Recognition of a DUF4430 domain by a nanobody

A site that mixes aromatic rings, small alanines, charged side chains and exposed backbone poses a problem of balance: a binder must cover the nonpolar parts while finding partners for the polar groups it takes out of water. Here such a site belongs to a DUF4430 domain-containing protein from a candidate division KSB1 bacterium. All structures and binding outcomes that follow are computed, and none is measured.

Target sequence: MTIRHTRLKWFLSLFFVLLGWSFTAAQTANEVSVTIEIFADSTNHLVATLRVPAGANAREVMDKHFKMDYADFTHRFVSGIAGFKAAAKDRKFWKLEIDGEASKVGIAEVKITKPMRLRWVMASF

Starting nanobody: QVQLQESGGGLVQPGGSLRLSCAASGSPLSSYIVGWYRQPPGKQREWVATINPDGEIDYADSVKGRFAISRDNAKNTVYLQMNDLKPEDTAVYYCNALKFSKPSWGQGTQVTVSS

Predicted starting complex, target first:
């Protein structure tokens, strides 16, 4: 029996603030790249590379480009990404890694001040 | 890093009650998804109850109406009130605090329901 492969559907929004007259270009010179990886399981893995203003809030970037579910009304605890929900009753959670290391802060406290990789992994506990 | 310590387990007769405590240090539990899990003799660890940072609560079907999870933020403690206890509730009970990238477990507390 063939296992059906399900891929995440998402829109990659590229903000090219580098176009325009010299005056406009000076206002947009401070952009950085962020690579967002979403690993829901072995068959559902997405990678997106975006350009954002330096200092952009990472939660706002995630909210803009992905369907996000939160376990709290202040949106500090991610419980779902792109329709893949992590339920504590199933002993699953969305683990955030920043440049290959487990994050010590929540997504709302991450500022994109330099090129970086945000990797989300559906993990067991 | 949050550290968890369960207490309140013991031996109780069927129909009795116990209150388990999960006391935390190092970080406020109000920012975690906190859950109770149990491991009956010879079985896998199973989910019992969860309380979210917003105070939203969920229970396993087997304990609904008998167990109540609650949180006291001032004491940084989560409780499991267990009423109408049955022999099948016999297990080691574990507290778990879940946040961004570091799930944390307590050491467990034994609950034994026996005549």
């Amino acid at each position: 029996m063939t296992i059906r492969h399900t891929r995440l559907k998402w829109f990659l929004s590229l903000f090219f603030v580098l176009l325009g007259w010299s005056f406009t270009a000076a206002q947009t010179a401070n952009e950085v790249s962020v690579t967002i990886e979403i690993f829901a399981d072995s068959t559902n893995h997405l990678v997106a590379t975006l350009r954002v203003p330096a200092g952009a809030n990472a939660r706002e970037v995630m909210d803009k480009h992905f369907k996000m579910d939160y376990a709290d009304f202040t949106h500090r605890f991610v419980s779902g990404i792109a329709g893949f929900k992590a339920a504590a009753k199933d002993r699953k959670f969305w683990k955030l890694e920043i440049d290959g290391e487990a994050s010590k802060v929540g997504i709302a406290e991450v500022k994109i001040t330099k090129p970086m990789r945000l990797r989300w992994v559906m993990a067991s506990f | 890093q949050v550290q968890l310590q369960e207490s309140g387990g013991g031996l109780v007769q069927p129909g009795g009650s116990l209150r388990l405590s999960c006391a935390a240090s190092g970080s406020p539990l109000s920012s975690y998804i906190v859950g109770w899990y149990r491991q009956p003799p010879g079985k896998q660890r199973e989910w019992v109850a969860t309380i979210n940072p917003d105070g939203e609560i969920d229970y396993a079907d087997s304990v609904k109406g008998r167990f109540a999870i609650s949180r006291d933020n001032a004491k940084n403690t989560v409780y499991l009130q267990m009423n109408d206890l049955k022999p099948e509730d016999t297990a080691v009970y574990y507290c778990n605090a879940l946040k961004f990238s570091k799930p944390s477990w307590g050491q467990g507390t034994q609950v034994t329901v026996s005549s």

Numbering runs sequentially along each chain and follows no antibody scheme. Every mutation is in the nanobody, and each round is compared with the incumbent, the best design up to that point.

Round 1. The mutation is K to D at position 99, in CDR3, where the lysine lies against target F77. Computed binding goes up, and D99 enters the incumbent. The aspartate only grazes target F77 and F93, so contacts do not explain the gain. Shedding positive charge may help at a site rich in lysines.

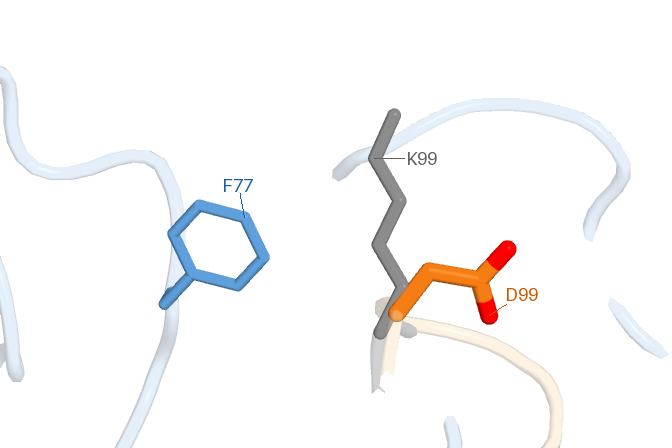
K to D at position 99 beside target F77, with the old side chain gray, the new one orange and the target blue. These views use one predicted model apiece and draw its polar contacts as dashes; the discussion ignores those that don't recur across predictions.

Round 2. The mutations are I to G at position 33, E to I at 56 and P to W at 103. I33 rests on target F77, E56 brushes target A71, and P103 meets target F93 and F125. The variant scores far below the incumbent, and no reliable pose emerges. Glycine may leave a gap or tryptophan may crowd the rings, but the effects cannot be separated.

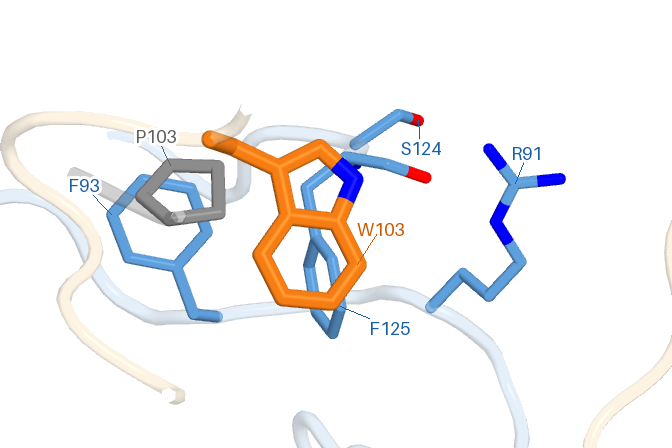
P to W at position 103, overlaid on the earlier pose, with target R91, F93, S124 and F125.

Round 3. This round combines I to R at position 33, L to V at 98 and F to Y at 100. I33 touches target F77, L98 target F93 and F125, and F100 target V105 and G106. The set is computed to be favorable, and all three are carried forward. R33 keeps its ring contact and hydrogen-bonds to the backbone of target A86, while V98 preserves the aromatic packing. Y100 extends along target S103 to G106, bonding to the backbone of target K104 and, through its own main chain, to target L96. Pairing these backbone groups plausibly helps, though no single mutation can take the credit.

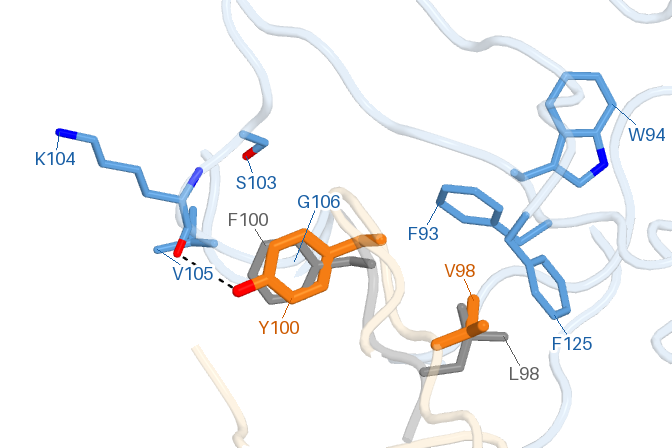
F to Y at position 100 and L to V at 98, with target F93, S103 to G106 and F125.

Round 4. CDR3 receives V to I at position 98, D to E at 99 and S to P at 101. V98 sits on target F93 and F125, D99 skims the surface, and S101 touches target A102 and bonds to the backbone of target S103. Computed binding goes down sharply. I98 adds target F77, but E99 has no lasting contact and P101 loses the hydrogen bond. Proline may also constrain the loop unfavorably.

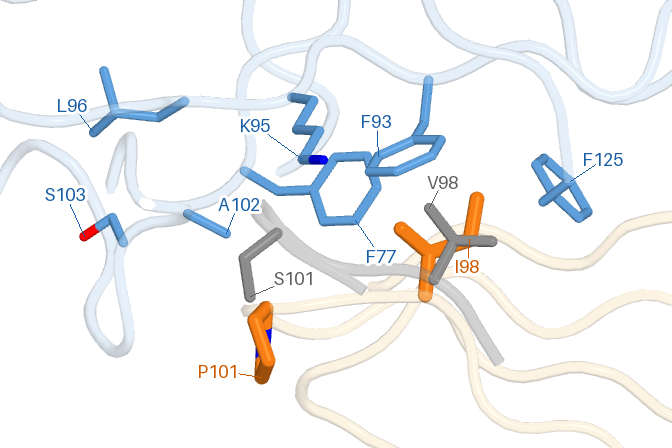
V to I at position 98 and S to P at 101, with target F77, F93, A102, S103 and F125.

Round 5. The mutations are R to L at position 33 and T to L at 50. R33 engages target F77 and the A86 backbone, and T50 touches target A88. The pair is computed to be strongly unfavorable. Both leucines meet target A88, the bond to A86 disappears, and binder W47 loses its own contact with A88. Crowding around this alanine is one possible cause.

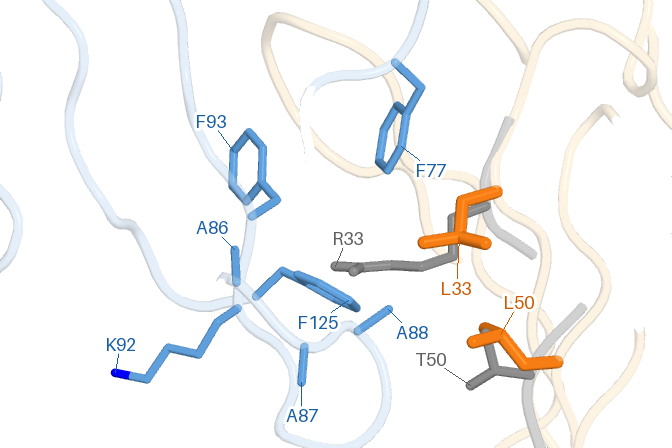
R to L at position 33 and T to L at 50, with target F77, A86 and A88.

Round 6. The mutation is N to D at position 96, which lies against target F125. The variant scores below the incumbent. The contact persists and the shape hardly changes, so the likely cost is partly desolvating a negative charge beside a nonpolar ring.

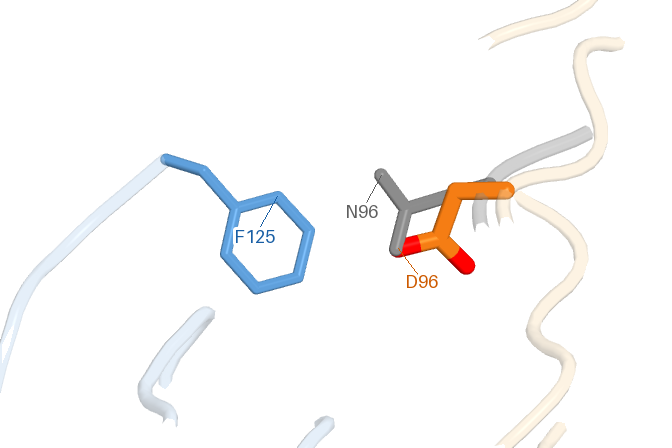
N to D at position 96 beside target F125.

Round 7. In CDR2, the mutation is P to L at position 53, where proline touches target A71 and F77. Computed binding is essentially unchanged, and the incumbent stays. Leucine keeps target F77 and trades A71 for D72, while binder D54 shifts its hydrogen bond from target A71 to F73. The two arrangements appear roughly equivalent.

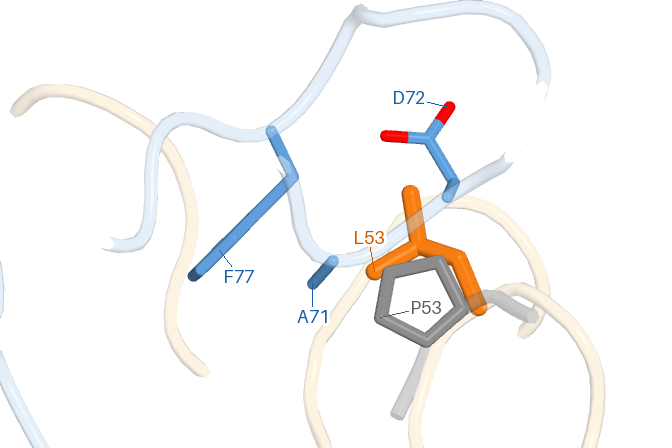
P to L at position 53, with target A71, D72 and F77.

Round 8. The mutations are D to Y at position 54 and Y to D at 100. D54 touches target A71 and F73 and pairs main chains with A71, while Y100 lines target S103 to G106. Computed binding falls steeply. Y54 bonds to the backbone of target D72 instead. D100 touches target G106 and bonds to the I107 backbone, but gives up the bonds to target L96 and K104. Losing the ring's broad coverage probably contributes.

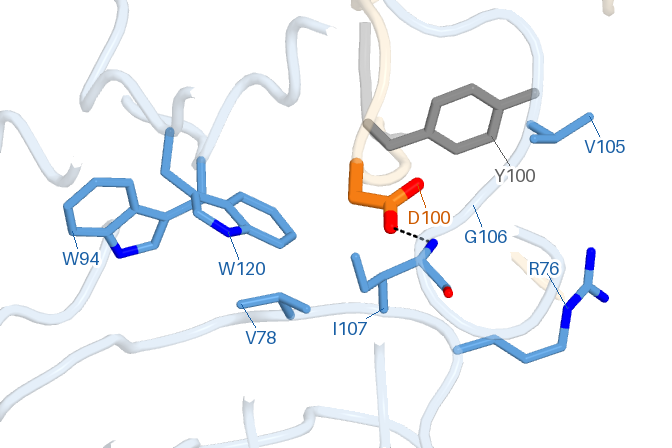
Y to D at position 100, with target W94, V105, G106 and I107.

Round 9. This round pairs D to Q at position 54 with S to D at 101, residues that bond to the backbones of target A71 and S103, respectively. The variant scores far below the incumbent. Q54 keeps the main-chain bond, but D101 makes only glancing contact, and binder Y100 loses its bond to target L96. The disturbance may therefore spread along CDR3.

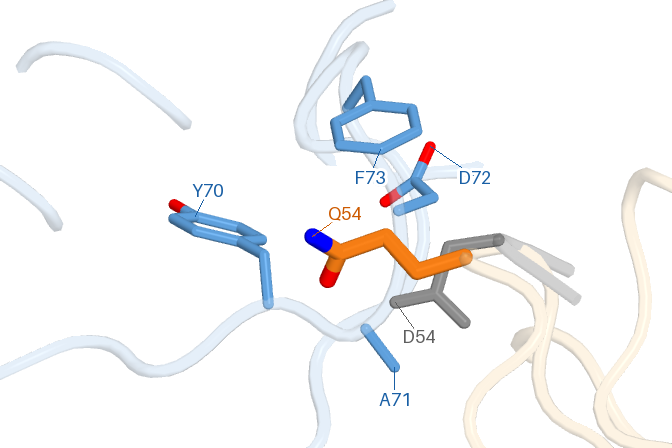
D to Q at position 54, with target Y70, A71, D72 and F73.

Round 10. The mutations are D to V at position 54, Y to V at 100 and S to W at 101. D54 meets target A71 and F73, and the other two cover target A102 to G106. The combination is computed to be very unfavorable. V54 retains the bond to target A71 and W101 lies on target S103 to V105, but V100 merely brushes its surroundings. Valine seems too short to replace the tyrosine, although the other mutations may share the cost.

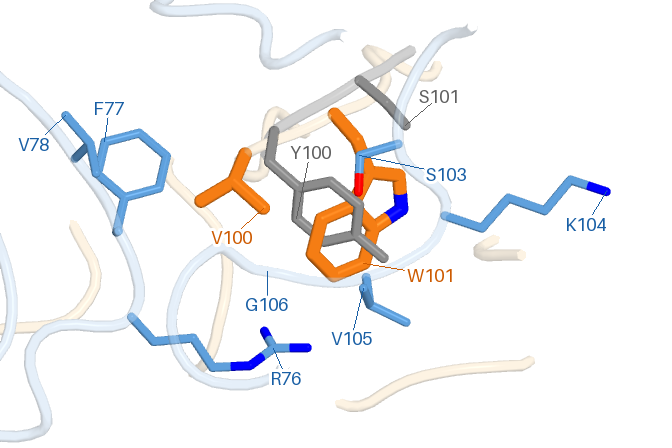
Y to V at position 100 and S to W at 101, with target S103, K104, V105 and G106.

Round 11. The mutation is V to T at position 98, against target F93 and F125. The variant scores about level with the incumbent and is not kept. Threonine holds target F125 but lets go of F93. Its valine-like shape probably makes the added hydroxyl tolerable.

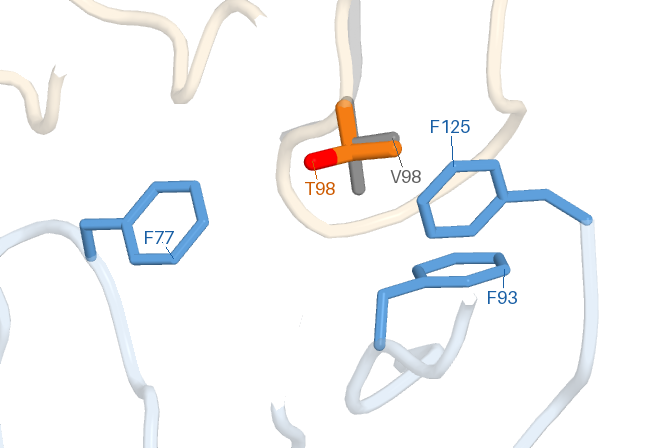
V to T at position 98, with target F77, F93 and F125.

Round 12. The mutations are P to L at position 53, which touches target A71 and F77, and V to R at 98, which touches target F93 and F125. Computed binding goes down by a wide margin. L53 retains only target F77, R98 only target F125, and binder R33 loses its bond to target A86. Since L53 alone is neutral, the likely cause is a long, charged side chain among the phenylalanines.

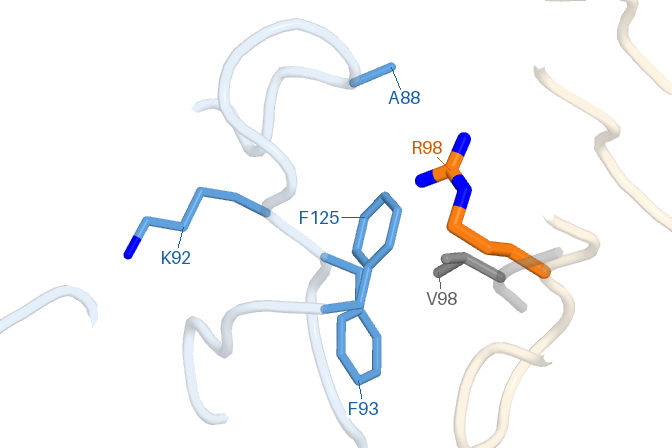
V to R at position 98, with target A88, K92, F93 and F125.

Round 13. V to I at position 98 accompanies S to K at 101. The valine contacts target F93 and F125, and the serine target A102 and S103. Computed binding barely moves, leaving the incumbent in place. I98 reaches target F77 as well, while K101 makes only light contact. Either the serine's hydrogen bond is dispensable or the extra packing offsets its loss.

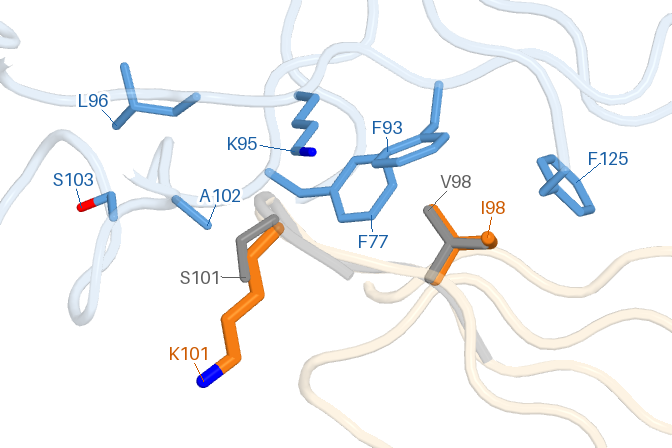
V to I at position 98 and S to K at 101, with target F77, F93, A102, S103 and F125.

Round 14. The mutations are P to R at position 53, next to target A71 and F77, and N to D at 96, next to target F125. The variant scores far below the incumbent and has no dependable pose. D96 alone carries a smaller penalty, which suggests that arginine at 53 adds to it.

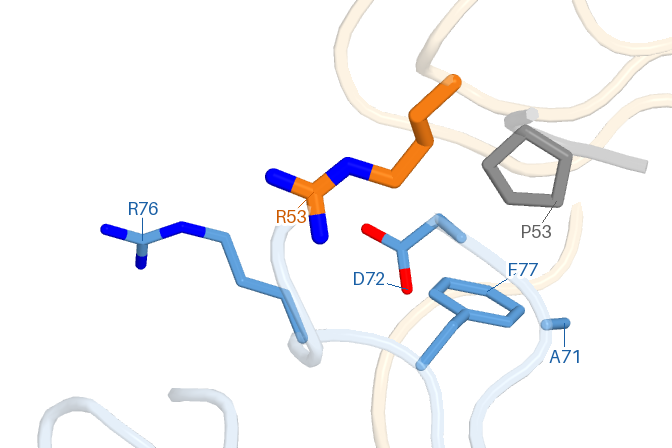
P to R at position 53, with target A71, D72, R76 and F77.

Round 15. This round joins R to N at position 33 and S to R at 101, whose side chains bond to the backbones of target A86 and S103, respectively. The pair is computed to be markedly unfavorable. Both bonds vanish: N33 still touches target F77, and R101 only skims the surface. Asparagine probably lacks arginine's reach, but its share of the loss is unknown.

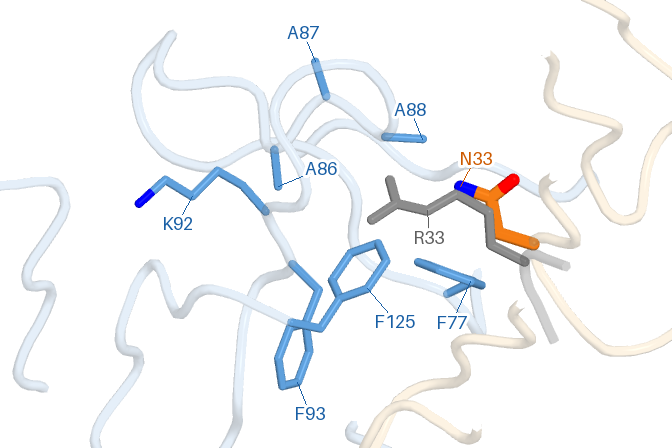
R to N at position 33, with target F77, A86 and A88.

Round 16. The mutations are V to I at position 98 and P to A at 103, both in contact with target F93 and F125. Computed binding holds about steady, and neither is adopted. Both residues keep these rings, and I98 adds target F77. Binder R33 loses its bond to target A86, so that bond appears not to be indispensable.

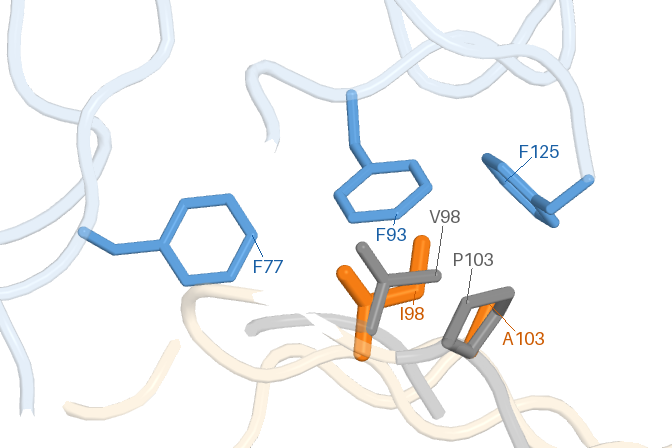
V to I at position 98 and P to A at 103, with target F77, F93 and F125.

Round 17. The mutations are N to L at position 52, D to H at 54 and S to N at 101. N52 and D54 both meet target A71, and S101 meets target A102 and S103. Computed binding goes down. L52 stays on target A71 and N101 preserves the bond to target S103, but H54 moves to target D72, F73 and T74. Main-chain pairing is lost there, as in the neutral round 7, so contacts alone do not explain the decline.

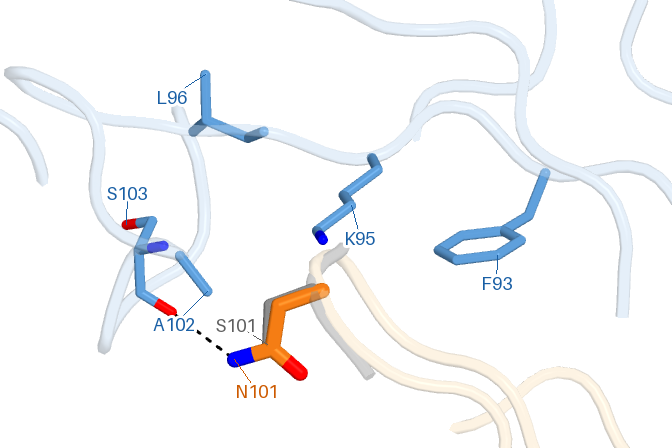
S to N at position 101, with target K95, L96, A102 and S103.

Round 18. CDR2 receives N to R at position 52 and D to E at 54. Both original residues touch target A71, and D54 also touches target F73. The variant scores below the incumbent. R52 scarcely reaches target A71, and E54 loses the main-chain bond while bringing its carboxylate near target D72. Repulsion between like charges may contribute.

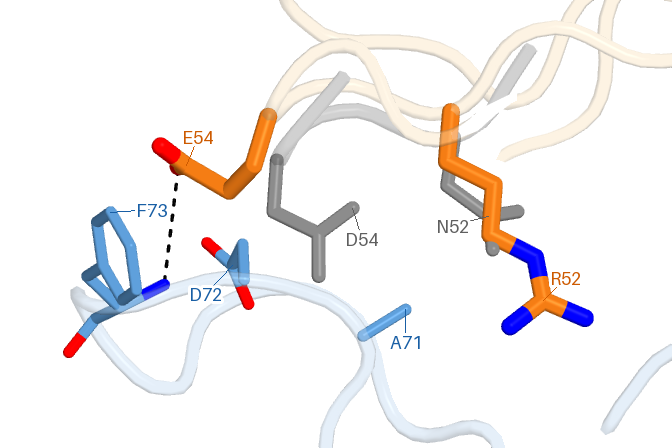
D to E at position 54 and N to R at 52, with target A71, D72 and F73.

Round 19. The mutations are K to T at position 102, which grazes target F93, and P to A at 103, which rests on target F93 and F125. The pair is computed to be favorable, and both are kept. Their contacts are unchanged and offer no explanation. A103 brings no gain alongside I98 in round 16, hinting that removing the lysine matters, though that mutation is never tested alone.

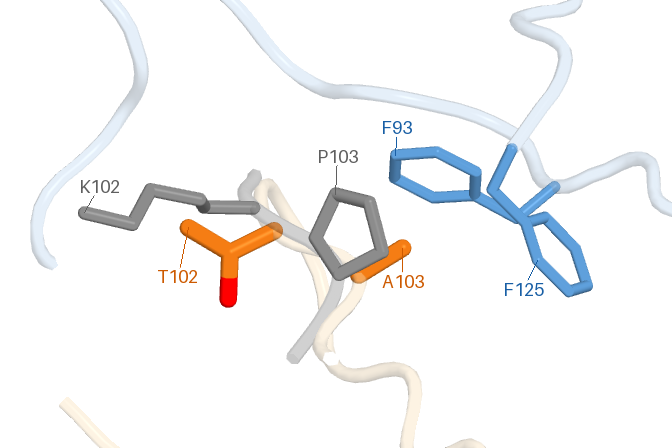
P to A at position 103 and K to T at 102, with target F93 and F125.

The best design overall carries R33, V98, D99, Y100, T102 and A103. It scores far above the starting nanobody, and its interface is predicted with confidence.

Final nanobody: QVQLQESGGGLVQPGGSLRLSCAASGSPLSSYRVGWYRQPPGKQREWVATINPDGEIDYADSVKGRFAISRDNAKNTVYLQMNDLKPEDTAVYYCNAVDYSTASWGQGTQVTVSS

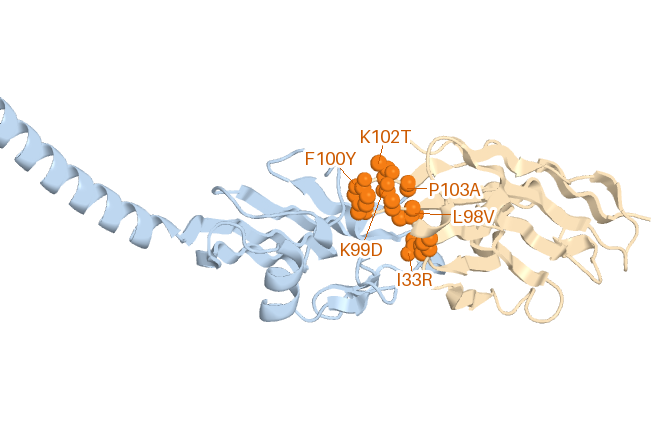
The final complex, with the target pale blue, the nanobody pale orange and the side chains that differ from the start as orange spheres.

The predictions favor a binder that covers target F77, F93 and F125 with compact, uncharged side chains and offers hydrogen bonds to the surrounding backbone. Valine suits binder position 98, with threonine or isoleucine tolerated. Asparagine suits 96, and alanine or proline fits 103. Framework Y37, W47 and W105, never varied, complete the contact with target A88, K89, R91 and F125.

Around this center, the favored design has R33 reaching across target F77 to the A86 and K92 backbones, and Y100 lying along target S103 to G106, although their support comes only from combined mutations. It keeps small polar residues at binder positions 52, 54 and 101, accepts proline or leucine at 53, and replaces the lysines at 99 and 102.

The predictions most directly disfavor aspartate at binder position 96 and, by inference, arginine at 53 or 98. With less certainty, they also argue against shortening the side chains at 33 or 100, crowding target A88, and extending a negative charge toward target D72.